Engineer: The target is a YbhB/YbcL family Raf kinase inhibitor-like protein.

Target sequence: MKIKSAFEHKGQIPSEYTCDGQDKIPALEISEVPAEAKSLALIMDDPDAPMRTWDHWIQWNIPPNTKKIDKDIGTPGKNSWGRTGYGGPCPPSGTHRYYFKLYALDTMLDLPAGSDKKALESAMKGHILKEAVLMGKYQRTS

Starting minibinder: NIYALASPEERRMLRLFEREMEEDRQMFKEAGGDKELKKEIMADYNFFLFHYERLIRKIKRQQ

Predicted structure:
Amino acid sequence: MKIKSAFEHKGQIPSEYTCDGQDKIPALEISEVPAEAKSLALIMDDPDAPMRTWDHWIQWNIPPNTKKIDKDIGTPGKNSWGRTGYGGPCPPSGTHRYYFKLYALDTMLDLPAGSDKKALESAMKGHILKEAVLMGKYQRTS
Amino acid sequence: NIYALASPEERRMLRLFEREMEEDRQMFKEAGGDKELKKEIMADYNFFLFHYERLIRKIKRQQ
Repeated sequence: MKIKSAFEHKGQIPSEYTCDGQDKIPALEISEVPAEAKSLALIMDDPDAPMRTWDHWIQWNIPPNTKKIDKDIGTPGKNSWGRTGYGGPCPPSGTHRYYFKLYALDTMLDLPAGSDKKALESAMKGHILKEAVLMGKYQRTS
Repeated sequence: NIYALASPEERRMLRLFEREMEEDRQMFKEAGGDKELKKEIMADYNFFLFHYERLIRKIKRQQ
């Protein structure tokens, strides 16, 4: 299973997808999903935030035949700002790593919209067929 | 009064940032002579302060 975007793995995230630009959603191109997959789940997070990992974008029950994720296609989860939807990179200082983690699952999840990453990870336990990761870096220019 | 201008979602975010900054102030007082812990607490405080100030500027620009 593979995940690609407008930036290379370990590359720079363009500012248009960040708080220094328009905070646009970077389209994620998906390929090689296991044939057994019943759903996909997406977690975008930043482990370089102080004292905790900061969650930026969460969704699940994405159709397994999805080729491009450019919005909330699945059930939206609550990010670390306490809202659903995409929140782009906005590190106060330094270069942060942003992980786009894609999971192919053997089931649909019975998890209410607005559930957080902890709830999603608990619900996925024992159901993960495959995982793919794309990492991008960002440092604010001002 | 920034709260009068804020949407319900923006009010929740303001309260989140204010709560996290207050918790960091308390942790800083309690850290004593632990310099590495104080450095981490200051970084966390500045993280929330940065987002807090950006949100306030956004709310004001929408007026």

Analyst: All structures here, and all verdicts on whether binding rises, falls or holds, are computed rather than measured.

Engineer: Is the Ile41Tyr mutant a better binder than the starting design?

Analyst: No, they're predicted to be on par. Ile41, on the binder's second helix, only grazes the target's Met51. The larger tyrosine rests against that methionine, but the added contact brings no evident gain, so the starting sequence remains the working design.

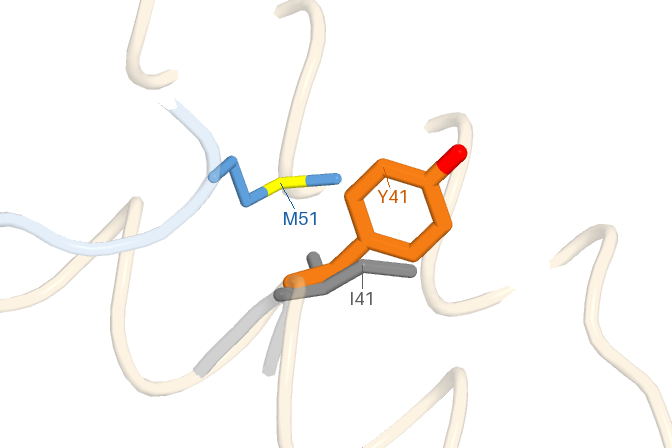
Ile41Tyr beside the target's Met51, with the old side chain gray, the new one orange and target residues blue. Throughout, dashed lines are the polar contacts of just the one model drawn; a bond that most other predictions lack is treated as absent in the text.

Engineer: In what direction, if any, would Ile41His together with Arg54Tyr move binding?

Analyst: Downward, in the prediction. The binder's Arg54, also on the second helix, lies against the target's Cys19 and Cys90 and hydrogen-bonds to the Cys19 backbone. Tyrosine might not reproduce that bond, but the mutant can't be placed reliably on the target, and either swap could be responsible.

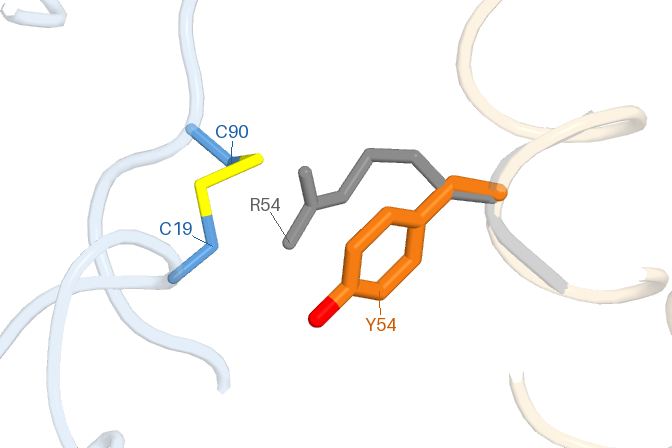
Arg54Tyr near the target's Cys19 and Cys90, with the mutant laid onto the earlier design's pose.

Engineer: Judge Arg54Gly on its own: does binding drop?

Analyst: Yes, it's predicted to drop, and again the binding position is uncertain. Glycine has no side chain to reach the target's cysteines, and it tends to weaken helices. Arginine therefore seems useful here, despite the nearby positive charge of the target's Arg140, and it stays.

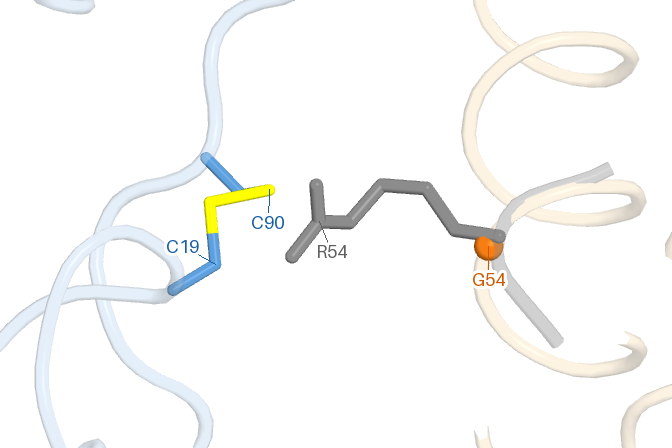
Arg54Gly with the target's Cys19 and Cys90.

Engineer: Could Ala43Leu give the binder a tighter hold?

Analyst: No, the modelled hold stays similar. The binder's Ala43, on the second helix, touches Pro50 in a target loop. Leucine meets the same proline and finds no further partner, so its extra bulk seems to add little. Alanine is kept.

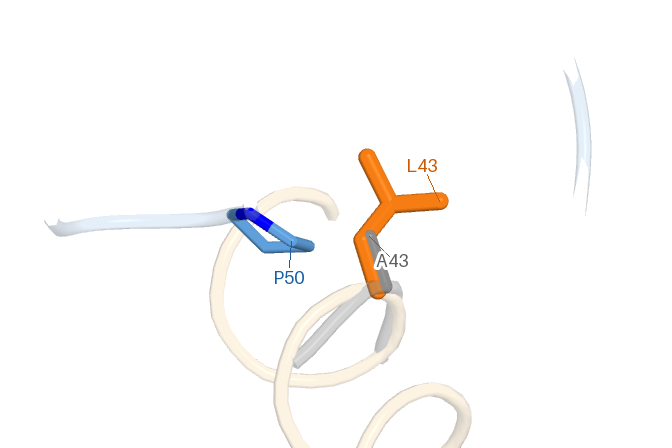
Ala43Leu beside the target's Pro50.

Engineer: If I introduce Phe17Leu, does binding go down?

Analyst: No, it's predicted to go up. Both side chains reach from the binder's first helix to the target's Trp81. With leucine, the binder's Arg12 gains a hydrogen bond to the Trp81 backbone, and its Phe47 also meets that tryptophan. Perhaps the smaller residue lets its neighbours settle closer. This becomes the working design.

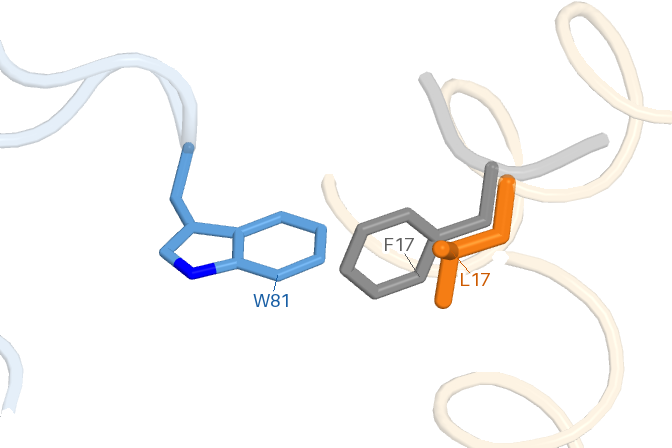
Phe17Leu against the target's Trp81.

Engineer: What is the expected outcome of Glu20Leu with Phe48His?

Analyst: Probably improved binding. On the first helix, Glu20 gives up a salt bridge to the target's Arg52, and leucine lies against the target's Trp54 instead. On the second, histidine keeps Phe48's contact with Trp54 but leaves Arg52. The binder's Asp44 also loses its bridge to Arg52, while its Arg12 and Leu17 let go of Trp81. Elsewhere, the binder's Glu9 and Met13 gain contact with the target's Arg83, and its Phe47 with the target's Ala49.

Covering Trp54 may be worth more than exposed salt bridges, though this mutant can't divide the credit between the swaps. Both carry forward.

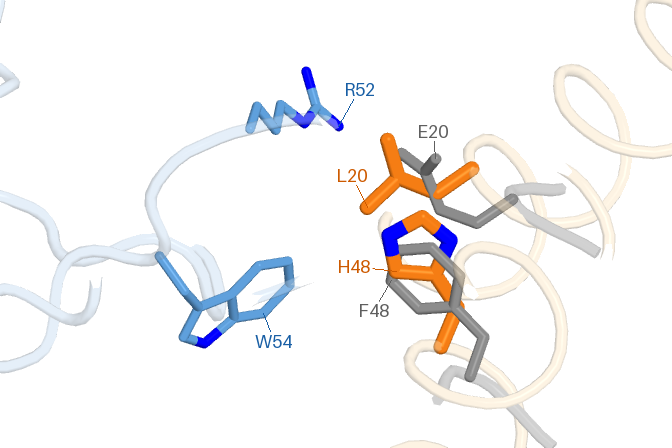
Phe48His and Glu20Leu with the target's Arg52 and Trp54.

Engineer: Does Asp44Glu plus Phe50His make a better binder than the working design?

Analyst: No, a far poorer one by prediction. The longer Glu44 keeps aspartate's contact with the target's Met51 and restores the Arg52 salt bridge. Further along the second helix, Phe50 sits against the target's Cys90, Pro92 and Arg140. Histidine loses Arg140 but adds a hydrogen bond to the Cys90 backbone. The new polar bonds evidently don't rescue the pair, and neither swap can be blamed alone.

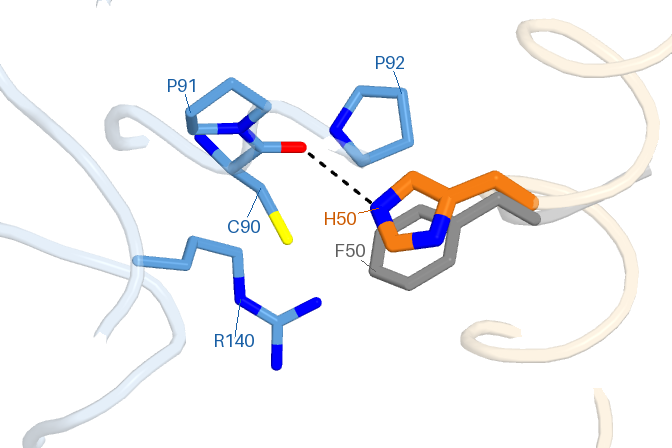
Phe50His with the target's Cys90, Pro91, Pro92 and Arg140.

Engineer: Which way, if any, would Phe50Tyr move binding?

Analyst: Sharply downward, as modelled. Tyrosine adds only a hydroxyl, yet the binder adopts a different pose, in which this residue has no lasting contact with the target. The spot among the target's Cys90, Pro92 and Arg140 may not accommodate a polar tip on the ring. Phe50 stays.

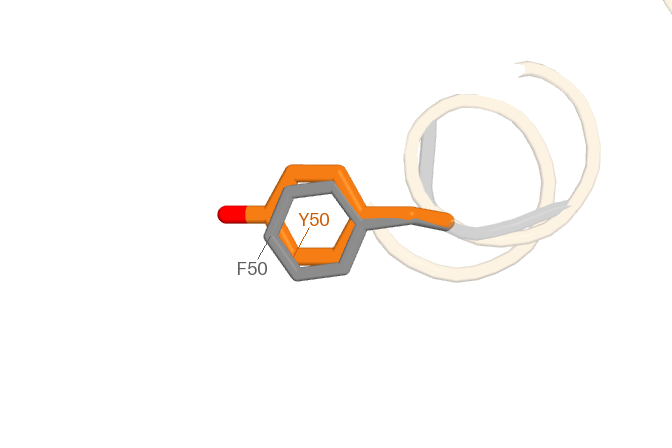
Phe50Tyr, with the old binder laid onto the new pose and no target residue near enough to draw.

Engineer: Judge Asp44Ser: does binding drop?

Analyst: No, predicted binding climbs a long way. In the working design, Asp44 touches the target's Met51 and has no salt bridge. Serine touches both Pro50 and Met51. A small, uncharged side chain plausibly fits this nonpolar stretch of loop better than a carboxylate, which is costly to pull out of water. Ser44 joins the working design.

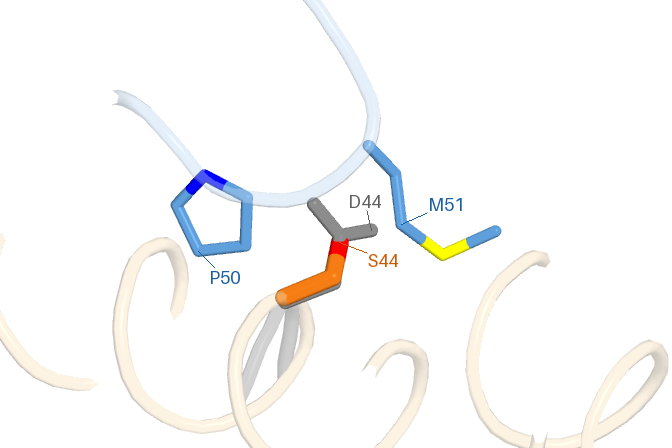
Asp44Ser beside the target's Pro50 and Met51.

Engineer: Could Phe50Glu tighten the hold?

Analyst: No, the predicted hold is much looser. Glutamate forms a salt bridge with the target's Arg140 and still meets Pro92, but it loses Cys90. Pairing charges apparently can't replace the broad, nonpolar face of phenylalanine, which agrees with the site's dislike of tyrosine.

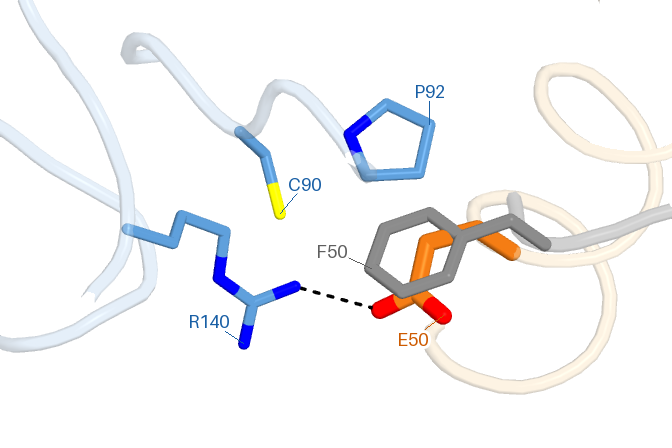
Phe50Glu with the target's Cys90, Pro92 and Arg140.

Engineer: If I introduce Ala43Asn, does binding go down?

Analyst: No, it holds steady in the prediction. Asparagine touches the target's Pro50, just as alanine does. With both a polar amide and the earlier leucine tolerated, this position looks undemanding. The working design is unchanged.

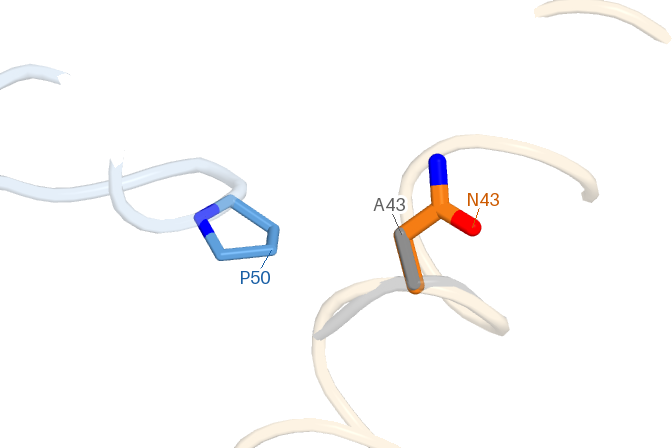
Ala43Asn beside the target's Pro50.

Engineer: What should I expect from Ala43Ile with Ser44Glu?

Analyst: Probably greatly diminished binding. The original residues sit against the target's Pro50, with Ser44 also on Met51, but the mutant has no dependable placement from which to read new contacts. I suspect glutamate, which returns bulk and charge to the place where serine helped. Isoleucine isn't tested alone, though, and its branched shape could contribute. Neither is kept.

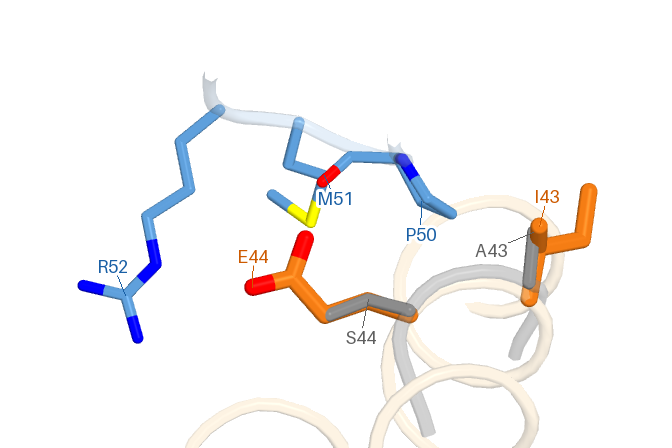
Ser44Glu and Ala43Ile near the target's Pro50, Met51 and Arg52.

Engineer: Is the reversal Leu17Phe a better binder than the working design?

Analyst: No, they're computed to be on par. Leu17 now just brushes the target's Trp54, whereas phenylalanine reaches both Trp54 and Trp81. The binder's His51 gains a hydrogen bond to the target's Cys90 backbone, while its Glu9 loses the target's Arg83. Leucine's earlier advantage seems to depend on its surroundings, which have since changed. It stays in place.

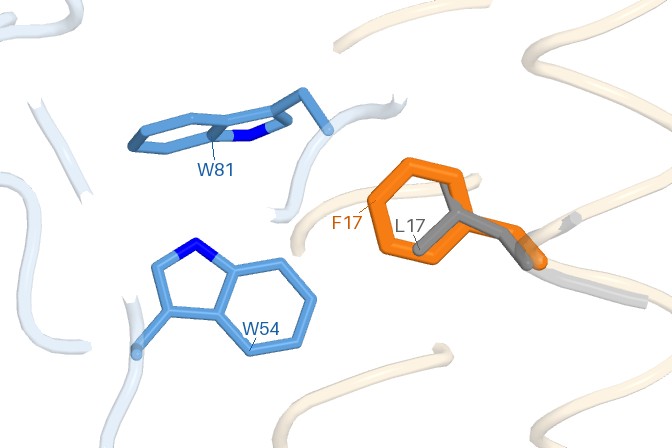
Leu17Phe with the target's Trp54 and Trp81.

Engineer: In what direction, if any, would Ala43Met move binding?

Analyst: Neither way; predicted binding stays put. Methionine is long and flexible, yet like alanine it meets only the target's Pro50. There seems to be little more to gain from that proline, so Ala43 remains.

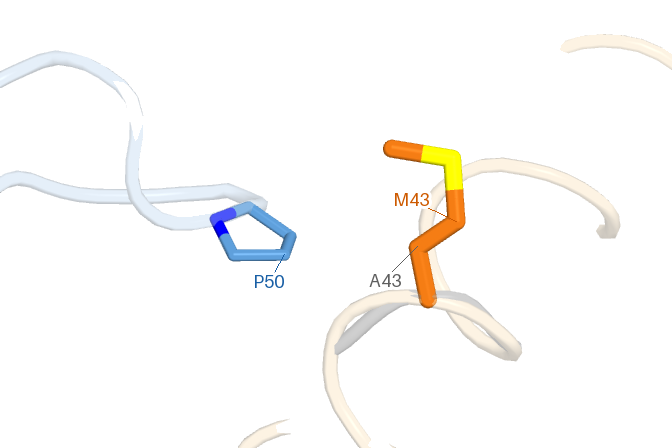
Ala43Met beside the target's Pro50.

Engineer: Judge Met27Ile: does binding drop?

Analyst: No, it's expected to hold steady. Met27, on the binder's first helix, touches the target's Met51, and the shorter isoleucine no longer reaches the target consistently. That contact appears dispensable, perhaps because other binder residues also cover Met51. With nothing gained, Met27 is retained.

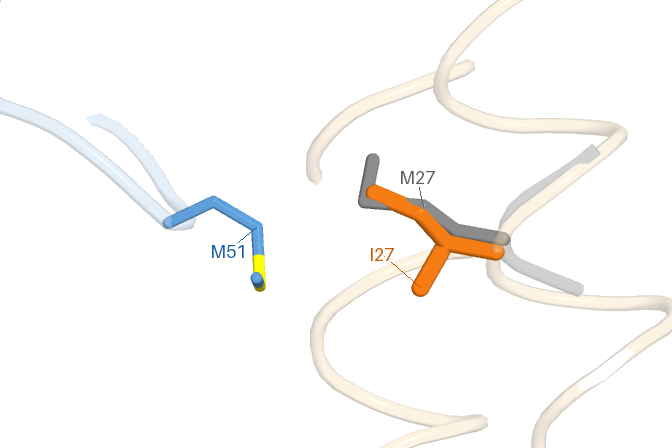
Met27Ile near the target's Met51.

Engineer: Could Lys39Ala give a tighter hold?

Analyst: No, the predicted hold is similar. Neither lysine nor alanine at this position on the second helix keeps in touch with the target, so removing the charge probably matters little to the interface. Lys39 stays.

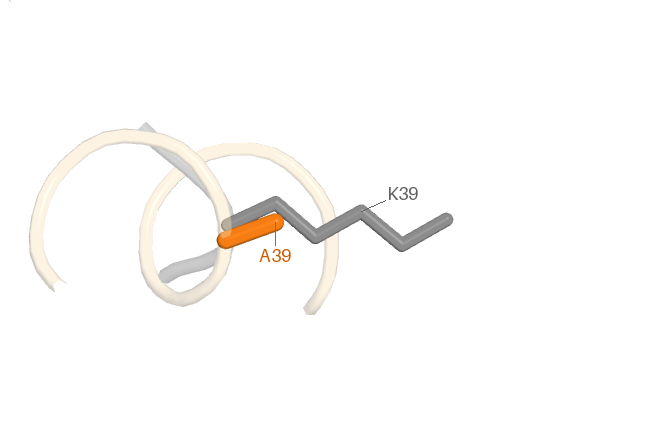
Lys39Ala, with no target residue close enough to be drawn.

Engineer: If I introduce His48Phe, does binding go down?

Analyst: Yes, it drops steeply in the prediction. Phenylalanine keeps histidine's contact with the target's Trp54 and adds Arg52. New hydrogen bonds link the binder's Ser44 to the target's Arg52, its His51 to the target's Cys90 backbone, and its Arg54 to the target's Cys19 backbone. On the first helix, however, Leu20 loses the target's Trp54, and Glu9 and Met13 lose the target's Arg83.

The larger ring may displace that helix at a cost the new bonds can't repay. This single swap shows that His48 matters in the working design, so it stays.

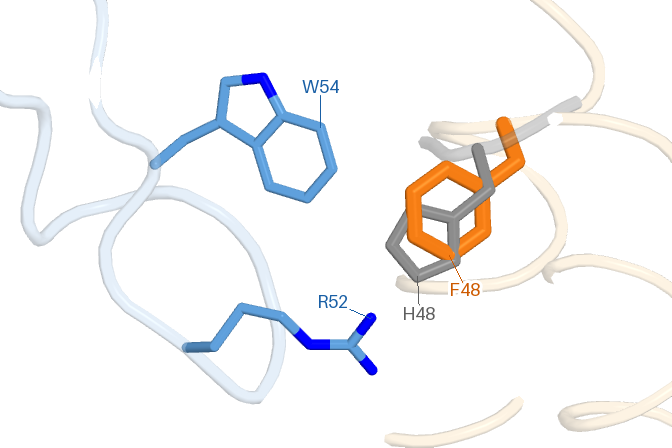
His48Phe with the target's Arg52 and Trp54.

Engineer: What is the expected outcome of Glu40Lys?

Analyst: Probably unchanged binding. On the binder's second helix, either side chain lies against the target's Met51. That partner is uncharged, so the contact likely depends on the carbon chain rather than the charge at its tip. Glu40 is kept.

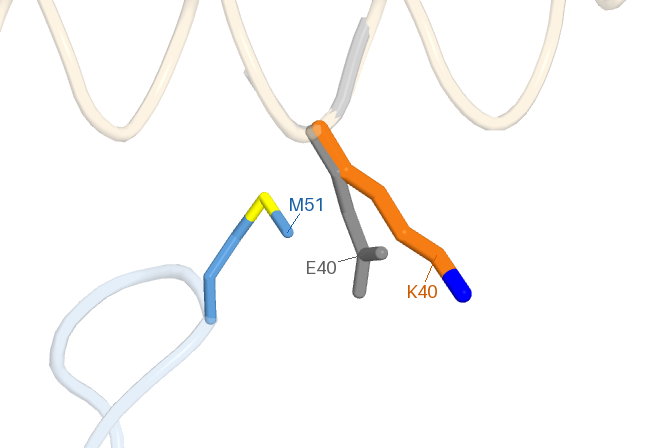
Glu40Lys beside the target's Met51.

Engineer: Which design comes out best overall?

Analyst: The one carrying Phe17Leu, Glu20Leu, Asp44Ser and Phe48His. It is predicted to bind far better than the start, with a confidently modelled interface.

Its sequence: NIYALASPEERRMLRLLERLMEEDRQMFKEAGGDKELKKEIMASYNFHLFHYERLIRKIKRQQ

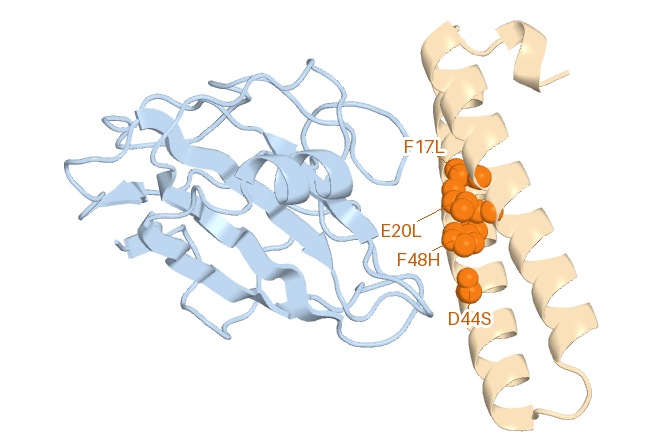
The whole final complex, with the target pale blue, the binder pale orange and side chains that differ from the start as orange spheres.

Engineer: So what does this target want from a binder?

Analyst: The predictions favor close, largely nonpolar contact with its loops and its strand residue Trp54. On the binder's second helix, they favor phenylalanine at 50 against the target's Cys90, Pro92 and Arg140, and a small, uncharged serine at 44 against its Pro50 and Met51. Histidine at 48 is preferred beside the target's Trp54, accompanied by leucine at 20, whose separate contribution is unknown. Arginine is worth keeping at 54, near the target's Cys90.

Other modelled contacts are never varied. The binder's Phe47 spans the target's Ala49, Pro50, Trp54 and Pro92. Its Met13, Leu16 and His51 surround the target's Trp81, and its Glu9 and Met13 meet Arg83. Binder positions 27, 39, 40, 41 and 43 tolerate at least some single swaps, and 17 ultimately accepts leucine or phenylalanine.

The predictions argue against tyrosine or glutamate at 50, acidic residues at 44, glycine at 54, and phenylalanine at 48 alongside Leu20. They also discourage giving up a snug fit for a salt bridge or hydrogen bond, since several mutants gain such bonds and still fare much worse.